# A helical minibinder against bacterial acyl-CoA thioesterase-1

A tyrosine of bacterial acyl-CoA thioesterase-1 marked the middle of this binding site, where two helices of a 69-residue minibinder both rested against it. All structures and binding effects described here were predicted by computation, and none was measured in a laboratory.

Target sequence: MATAPILVVGDSLSAAHNIPVQSGWVNLLDQRLKRDMATPPAVVNASISGETTSGALTRLPGLLQKHRPGVIVIELGGNDALRGLTPAQLKGNLEKMIRLSQQAGAKVLLLGIDVPPNYGPAYRERLKAAYADLSGQYKTALVPFFLEKVALQPGLMQADGLHPTAAAQPKVLETMWPALRPLLGR

Starting binder sequence: SFTDEEEERLGVKPIRRKQRLIKEFFPDSSEQEVGEKHFQIMVNNPDTDDPEEFRRQIRALKRRLAAQQ

Folding the sequences together gives this model.
Amino acid sequence: MATAPILVVGDSLSAAHNIPVQSGWVNLLDQRLKRDMATPPAVVNASISGETTSGALTRLPGLLQKHRPGVIVIELGGNDALRGLTPAQLKGNLEKMIRLSQQAGAKVLLLGIDVPPNYGPAYRERLKAAYADLSGQYKTALVPFFLEKVALQPGLMQADGLHPTAAAQPKVLETMWPALRPLLGR
Amino acid sequence: SFTDEEEERLGVKPIRRKQRLIKEFFPDSSEQEVGEKHFQIMVNNPDTDDPEEFRRQIRALKRRLAAQQ
């Protein structure tokens, strides 16, 4: 019997923006599972560069129906912030995505993001709280800032200061692996 | 916690105003592209509330991008 897949719904940070697809953390995850498990789940990457929580929410029911995932990884919010949406708006969309995913039988991992200090302390605290509050309320797994180990290392970020390099992708996967592994029964 | 209106006043209105200024210099850019340009400005410059300084920062970005073409 085939293992239920892992569905990744993210933005450019998960869509291998300006790096080879094979180097992206989602592909590295797929490689790890195939190496380490006798019956690895498929990894379906439904990430879209530029995706917002509202755009992803619109697509999510179809993705859940088509793929029937056992685990969904949600990596969104960066483009909401880039477009000046409030943390309350993105929290509401993420909540709906979590509820839909759990109702479809998927375990959820949230990958949180941070923003430059220019957004001010109130915005940054509300953004951090949005991910933490949803994780606590719906009992999802959470990585509070999934780029934590790469964001302040100049050789690990692309020139835009926004996207990690190919060389950074293993550290991105390492950061989330402790939160993801238990959802896979490991 | 702040109300949605307080959060908007404290966090997003200055961001949205600055993005409208960026759009004046890059009228063909999508909302996504304007946001990315704003991020590049934020990571390369001191924060400012002075519109004339921010316009100077936008012009510097425009020159940098043109040189990369």
């Amino acid at each position: 019997m085939a293992t239920a897949p892992i569905l990744v719904v993210g933005d450019s940070l998960s869509a291998a923006h300006n790096i080879p697809v094979q180097s992206g953390w989602v592909n590295l995850l797929d490689q790890r599972l195939k190496r380490d498990m006798a019956t690895p789940p498929a990894v379906v990457n439904a990430s879209i560069s530029g995706e917002t929580t509202s755009g992803a929410l619109t697509r999510l029911p179809g993705l859940l129906q088509k793929h029937r995932p056992g685990v969904i990884v949600i990596e969104l919010g960066g483009n909401d912030a880039l477009r000046g949406l409030t943390p309350a708006q993105l929290k509401g969309n993420l909540e709906k995505m979590i509820r839909l995913s759990q109702q479809a039988g998927a375990k959820v991992l949230l990958l949180g993001i941070d923003v430059p200090p220019n957004y001010g302390p109130a915005y940054r605290e509300r953004l951090k709280a949005a991910y933490a509050d949803l994780s606590g309320q719906y009992k999802t797994a959470l990585v509070p800032f999934f780029l934590e180990k790469v964001a302040l290392q100049p050789g690990l970020m692309q020139a835009d200061g926004l996207h990690p390099t190919a060389a950074a992708q293993p550290k991105v996967l390492e950061t989330m692996w402790p939160a993801l592994r238990p959802l896979l029964g490991r | 916690s702040f109300t949605d209106e307080e959060e908007e006043r404290l966090g997003v209105k200055p961001i949205r105003r600055k993005q409208r200024l960026i759009k004046e210099f890059f009228p063909d850019s999508s909302e996504q592209e304007v946001g990315e340009k704003h991020f590049q400005i934020m990571v390369n410059n001191p924060d400012t509330d002075d519109p004339e300084e921010f316009r100077r920062q936008i012009r510097a970005l425009k020159r940098r991008l043109a040189a990369q073409q």

That tyrosine, Tyr119, met Ile15 from the binder's first helix and Met42 from its second. The first helix also lay along the target's Gly84, Thr86 and Arg126, while the second reached the target's Asn79, Pro116 and Leu162. Each design below made two swaps in the binder and was compared with the running best, initially the starting sequence.

## The rim from Asn79 to Gly84

Swapping Phe2 to Leu and Gln32 to Asn was predicted to be damaging. Gln32, in the second helix, had lain against the target's Gly50 and hydrogen bonded to its Asn79, whereas Phe2, in the N-terminal loop, only grazed the target's Arg126. Asparagine keeps the amide but is a methylene shorter, so it may have fallen short of Asn79. The design could not be placed reliably enough to check this.

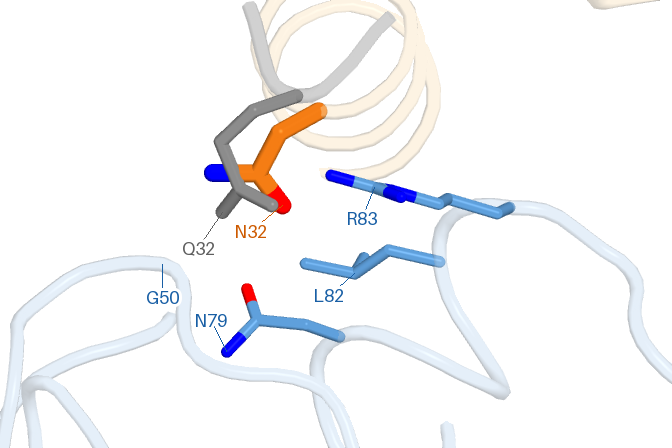
Gln32 to Asn, with the old side chain in gray, the new one in orange, and the target's Gly50, Asn79, Leu82 and Arg83 in blue. Here and below, any dashes link polar atoms that lie close in one sampled model; the text counts only contacts that most of the models share.

When Phe2 to Leu came with Gln19 to Leu, predicted affinity increased. In the first helix, Gln19 had hydrogen bonded to the backbone of the target's Leu82; leucine instead leaned on the neighbouring Arg83, whose aliphatic stem can suit a nonpolar partner. Leu2 made no lasting contact, which points to Leu19 as the likelier contributor, although the binder's Glu8 also gained a hold on the target's Thr86, Pro87 and Ala88. Both swaps entered the running best.

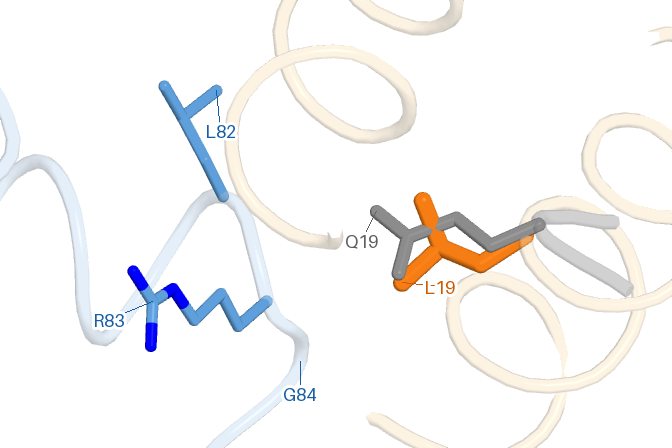
Gln19 to Leu beside the target's Leu82, Arg83 and Gly84.

Arg16 to Leu with Asp47 to Ser was expected to hurt greatly. Arg16, in the first helix, had hydrogen bonded to the backbone of the target's Gly84, and Asp47, in the loop after the second helix, to the target's Asn118. No dependable bound model emerged. A leucine side chain cannot donate a hydrogen bond, a plausible cost, but the serine may have shared the blame.

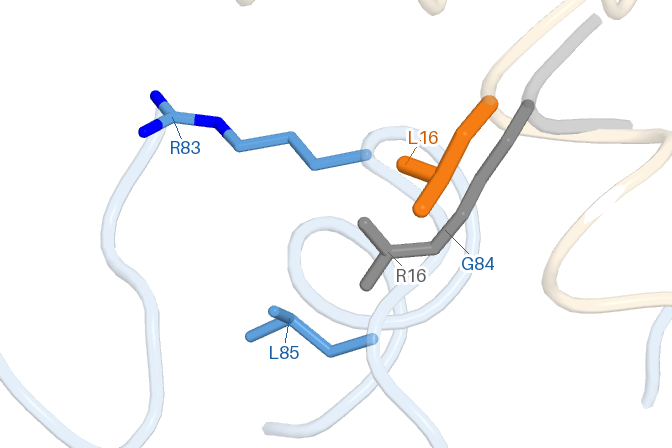
Arg16 to Leu near the target's Arg83, Gly84 and Leu85.

## The patches around Asn118 and Thr86

Predicted affinity decreased with Met42 to Pro and Asp47 to Pro. Met42 had nestled among the target's Pro116, Asn118 and Tyr119. Proline no longer reached the tyrosine and, lacking a backbone NH, may also have strained the second helix. Pro47 gave up the hydrogen bond to the target's Asn118 but touched both that residue and Pro117.

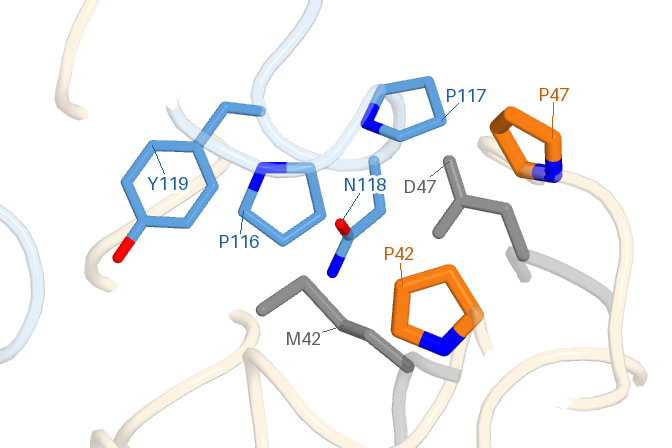
Met42 to Pro and Asp47 to Pro, with the target's Pro116, Pro117, Asn118 and Tyr119.

The design carrying Glu8 to Lys and Asp47 to Gln was predicted to be severely damaging. From the first helix, Glu8 had hydrogen bonded to the target's Thr86 and Ala88 backbone and formed a salt bridge with its Arg126. Lysine would bring like charges together there, and glutamine might disturb the loop's bond to the target's Asn118. Both remain inferences, since the binder's position was uncertain.

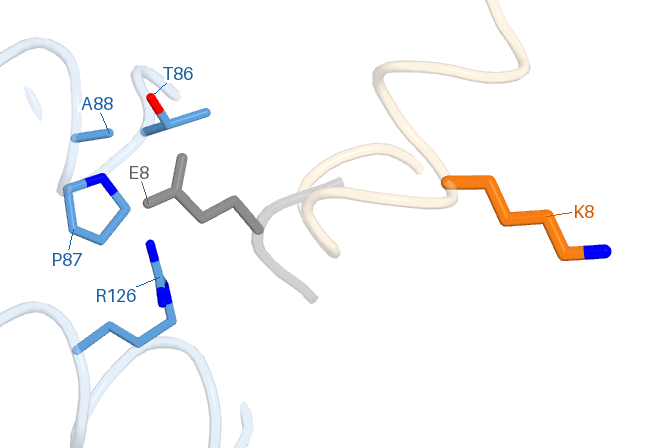
Glu8 to Lys, laid onto the earlier design's pose, with the target's Thr86, Pro87, Ala88 and Arg126.

Val12 to Trp and Arg16 to Ser together brought a large decrease in predicted affinity. Val12, in the first helix, had fitted against the target's Gly84, Thr86 and Tyr123, in a space probably too tight for an indole ring. Serine was probably too short to inherit arginine's bond to Gly84. The modelling settled on no clear complex.

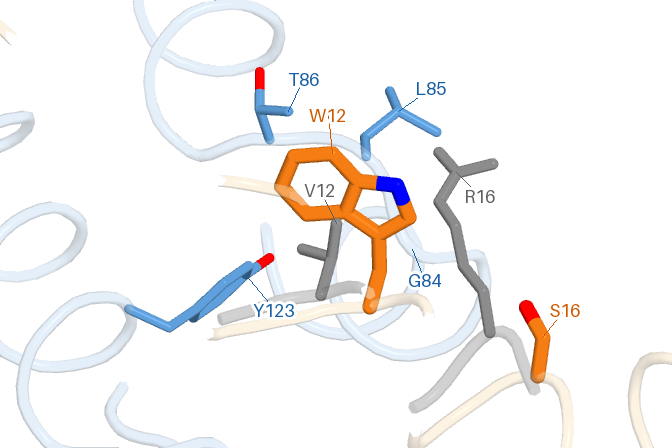
Val12 to Trp and Arg16 to Ser, with the target's Gly84, Leu85, Thr86 and Tyr123.

Changing Glu8 to Phe and Gln40 to His was expected to hurt. Phenylalanine, unable to reproduce the carboxylate's hydrogen bonds or salt bridge, found no stable partner. Position 40, in the second helix, merely brushed the target near Asp160 both before and after, so the lost polar contacts at position 8 seemed the more likely cause.

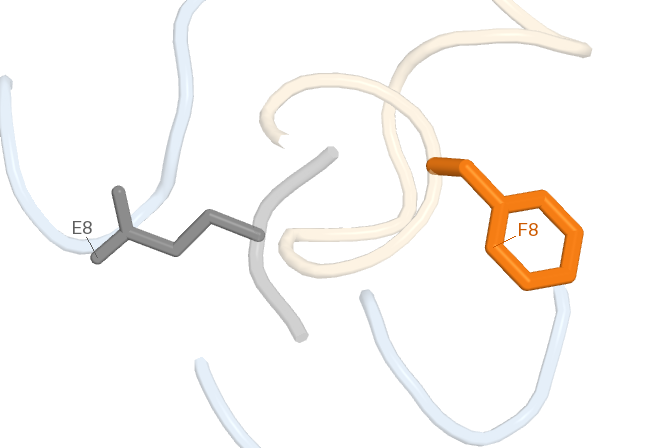
Glu8 to Phe, with the old binder laid onto the new pose and no target residue close enough to be drawn.

Gly11 to Ile with Met42 to Gln was predicted to be highly damaging. Ile11 gave the first helix new packing against the target's Ala122 and Tyr123, but Gln42 kept only the target's Asn118, losing Pro116 and Tyr119. A polar amide probably suited those rings less well than methionine's thioether. The binder's Glu8 also lost contacts from Thr86 to Ala88 on the target, perhaps because the added bulk shifted its helix.

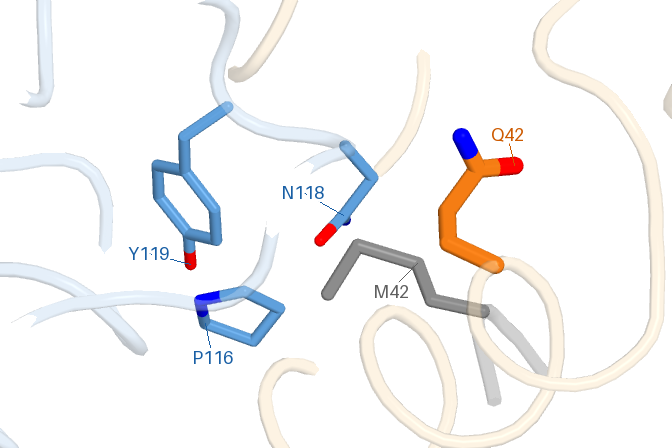
Met42 to Gln beside the target's Pro116, Asn118 and Tyr119.

Glu8 to Asp and Glu36 to Gln were predicted to be tolerated, with little change either way. Asp8 retained the salt bridge to the target's Arg126 and the bond to its Ala88 backbone, suggesting that a shorter acid could serve. In the second helix, Gln36 rested on the target's Leu162 as glutamate had, a contact that needs no charge. Neither swap was carried forward.

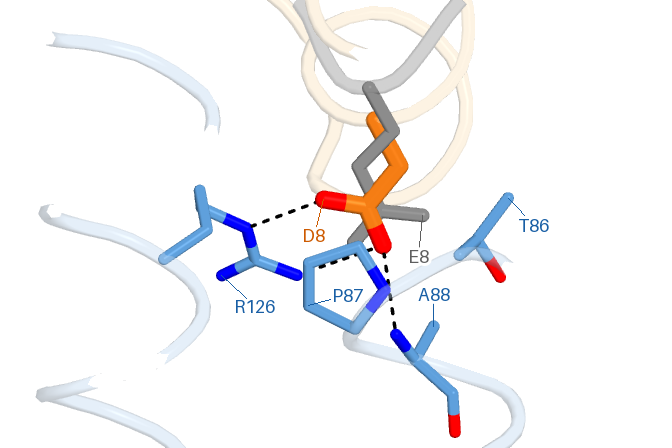
Glu8 to Asp with the target's Thr86, Pro87, Ala88 and Arg126.

## The central face and its border

Predicted affinity decreased steeply with Ile15 to Trp and Glu31 to Trp. Ile15 had sat against the target's Tyr119, and Glu31, in the second helix, had formed a salt bridge with the target's Arg83. One tryptophan may have crowded the centre while the other removed a charge pair, but there was no trustworthy arrangement to inspect.

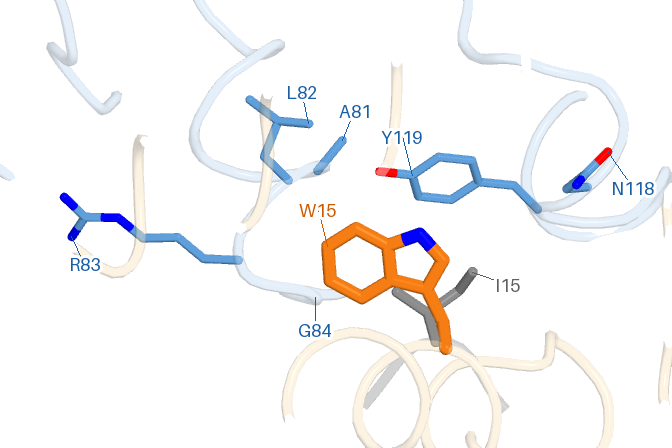
Ile15 to Trp among target residues including Leu82, Arg83, Asn118 and Tyr119.

Phe39 to Ala, paired with Asp47 to Gln, was expected to hurt badly. From the second helix, Phe39 had spanned the target's Leu82, Pro116, Gly161 and Leu162, a largely nonpolar patch that a methyl group could hardly cover. The design had no well-defined bound position. Lost packing was a reasonable explanation, although Gln47 had now appeared in two poor designs and could not be cleared.

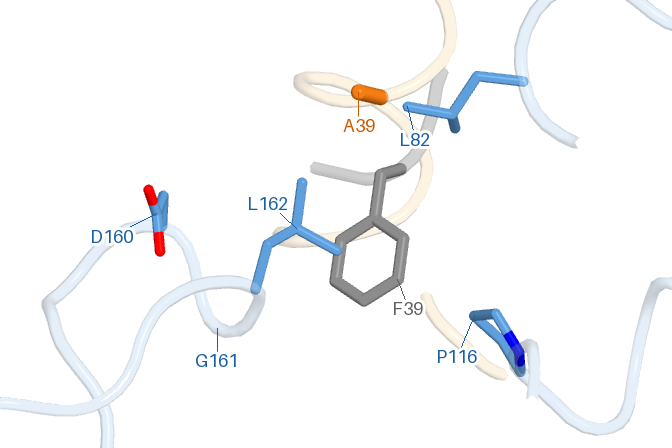
Phe39 to Ala with the target's Leu82, Pro116, Asp160, Gly161 and Leu162.

Swapping Glu8 to Gln and Arg16 to Ile was predicted to be very damaging. Glutamine removed the charge that had paired with the target's Arg126, and isoleucine removed the donor to the target's Gly84 backbone. Losing both may have loosened the first helix, though the modelled complex was too uncertain to show it.

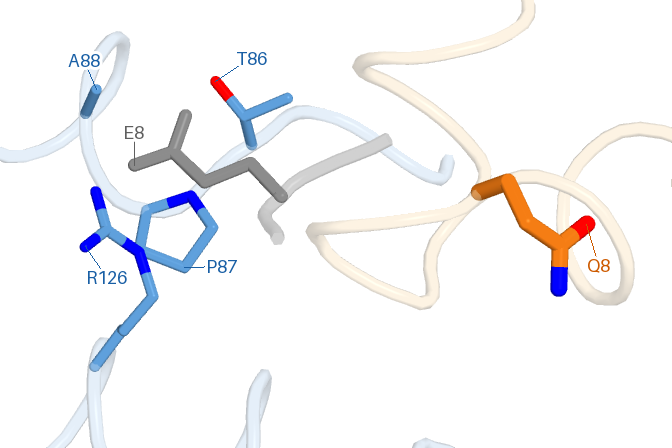
Glu8 to Gln, laid onto the earlier design's pose, near the target's Thr86, Pro87, Ala88 and Arg126.

## The binder's N-terminus and the target's Arg126

Leu2 to Phe with Asp47 to Pro was predicted to be advantageous. Where leucine had found no regular partner, the restored phenylalanine lay across the target's Pro121, Ala122, Glu125 and Arg126, and its backbone hydrogen bonded to the last two. Pro47 stayed against the target's Asn118 without a hydrogen bond and may have stiffened its loop. Phe2 had made little contact in the starting binder, so its role apparently depended on context, and neither swap could take sole credit. This design became the running best.

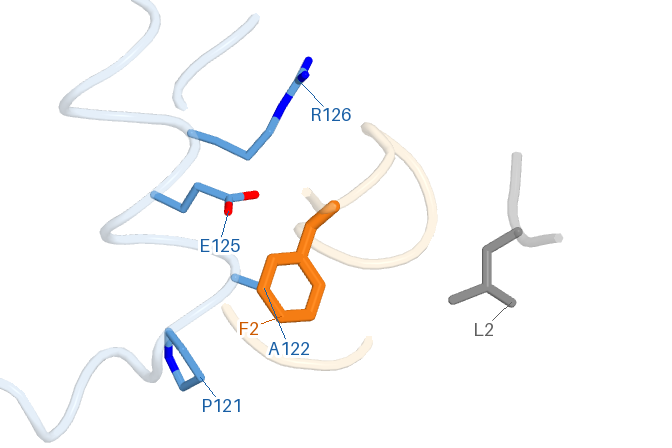
Leu2 to Phe, with the old binder laid onto the new pose, beside the target's Pro121, Ala122, Glu125 and Arg126.

With Thr3 to Glu and Met42 to His, predicted affinity decreased sharply. Thr3, in the N-terminal loop, had only skimmed the target's Arg126, whereas Met42 had packed against the target's Pro116, Asn118 and Tyr119. No convincing placement was found. A rigid, polar imidazole probably fitted that patch poorly, in keeping with the other designs that replaced methionine.

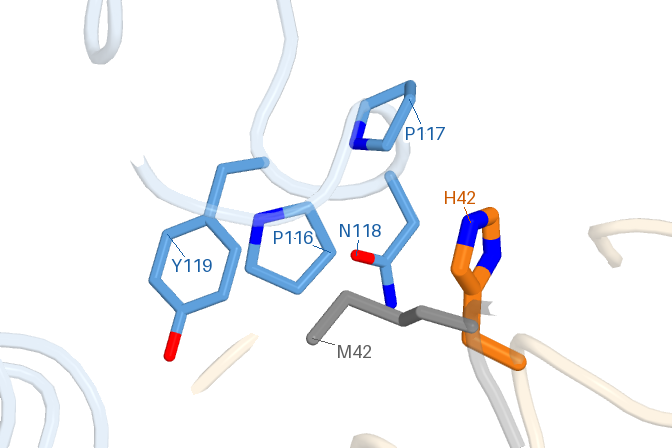
Met42 to His near the target's Pro116, Pro117, Asn118 and Tyr119.

Asp4 to Leu and Glu6 to Arg, both early in the first helix, were expected to hurt substantially. Leu4 touched the target's Arg126 but could not keep aspartate's salt bridge, and Arg6 made no persistent contact where glutamate had grazed the target's Ala122. The binder's Phe2 lost its packing on the target's Pro121 and Ala122 and its bond to Glu125. Making this segment more positive may have displaced it from its position beside Arg126.

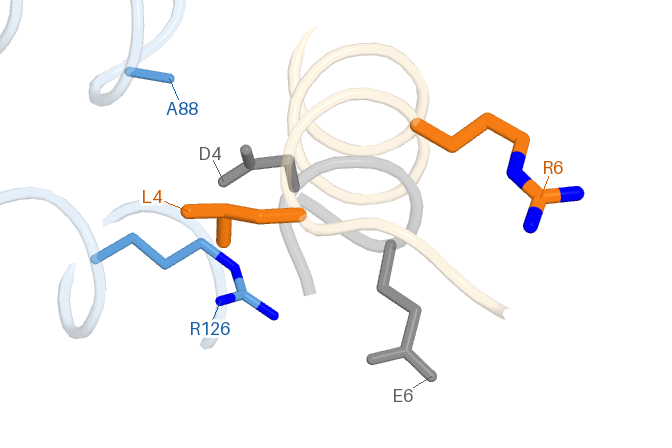
Asp4 to Leu and Glu6 to Arg with the target's Ala88 and Arg126.

Predicted affinity increased with Asp4 to Glu and Asn45 to Ser. Glu4 rested on the target's Ala88 instead of pairing with its Arg126, and Ser45, in the loop after the second helix, gave up a faint contact with the target's Asn118. These contacts did not explain the gain. Both swaps were kept.

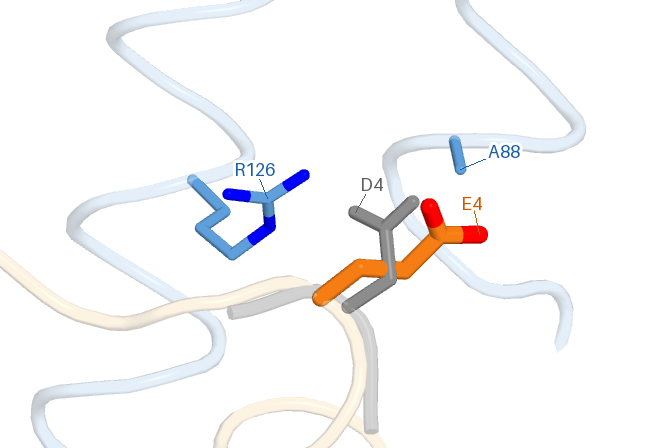
Asp4 to Glu with the target's Ala88 and Arg126.

## The interface as a whole

That design was the best overall, with predicted affinity far above the start. Its net changes were Asp4 to Glu, Gln19 to Leu, Asn45 to Ser and Asp47 to Pro.

Final binder sequence: SFTEEEEERLGVKPIRRKLRLIKEFFPDSSEQEVGEKHFQIMVNSPPTDDPEEFRRQIRALKRRLAAQQ

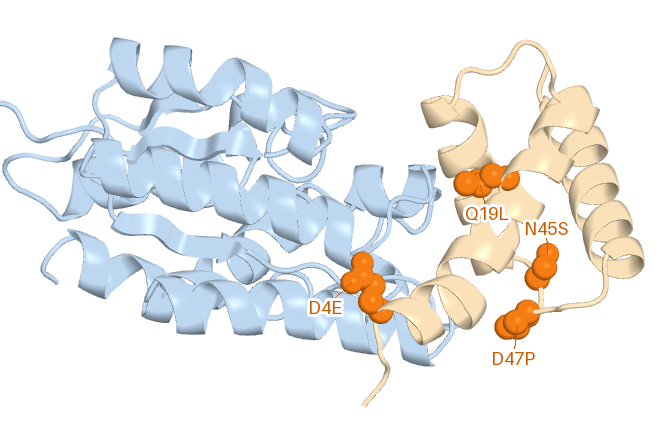
The whole final complex, with the target in pale blue, the binder in pale orange and the side chains that differ from the start as orange spheres.

Because swaps came in pairs, preferences at single positions remain inferences. The predictions favored a closely fitted nonpolar centre on the binder: compact Val12 and Ile15 against the target's Tyr123 and Tyr119, Leu19 along its Arg83, aromatic Phe39 between its Leu82 and Leu162, and flexible Met42 beside its Pro116. Around that centre they favored long hydrogen-bonding side chains, with Arg16 reaching the target's Gly84 backbone and Gln32 its Asn79. At the edges, the best combination put Phe2 on the target helix bearing Arg126, kept acids at binder positions 4, 6 and 8, and set Pro47 against the target's Asn118.

The predictions disfavored designs with tryptophan at binder positions 12, 15 or 31, shorter side chains at 16, 32 or 39, proline or a polar residue at 42, or a loss of negative charge early in the first helix.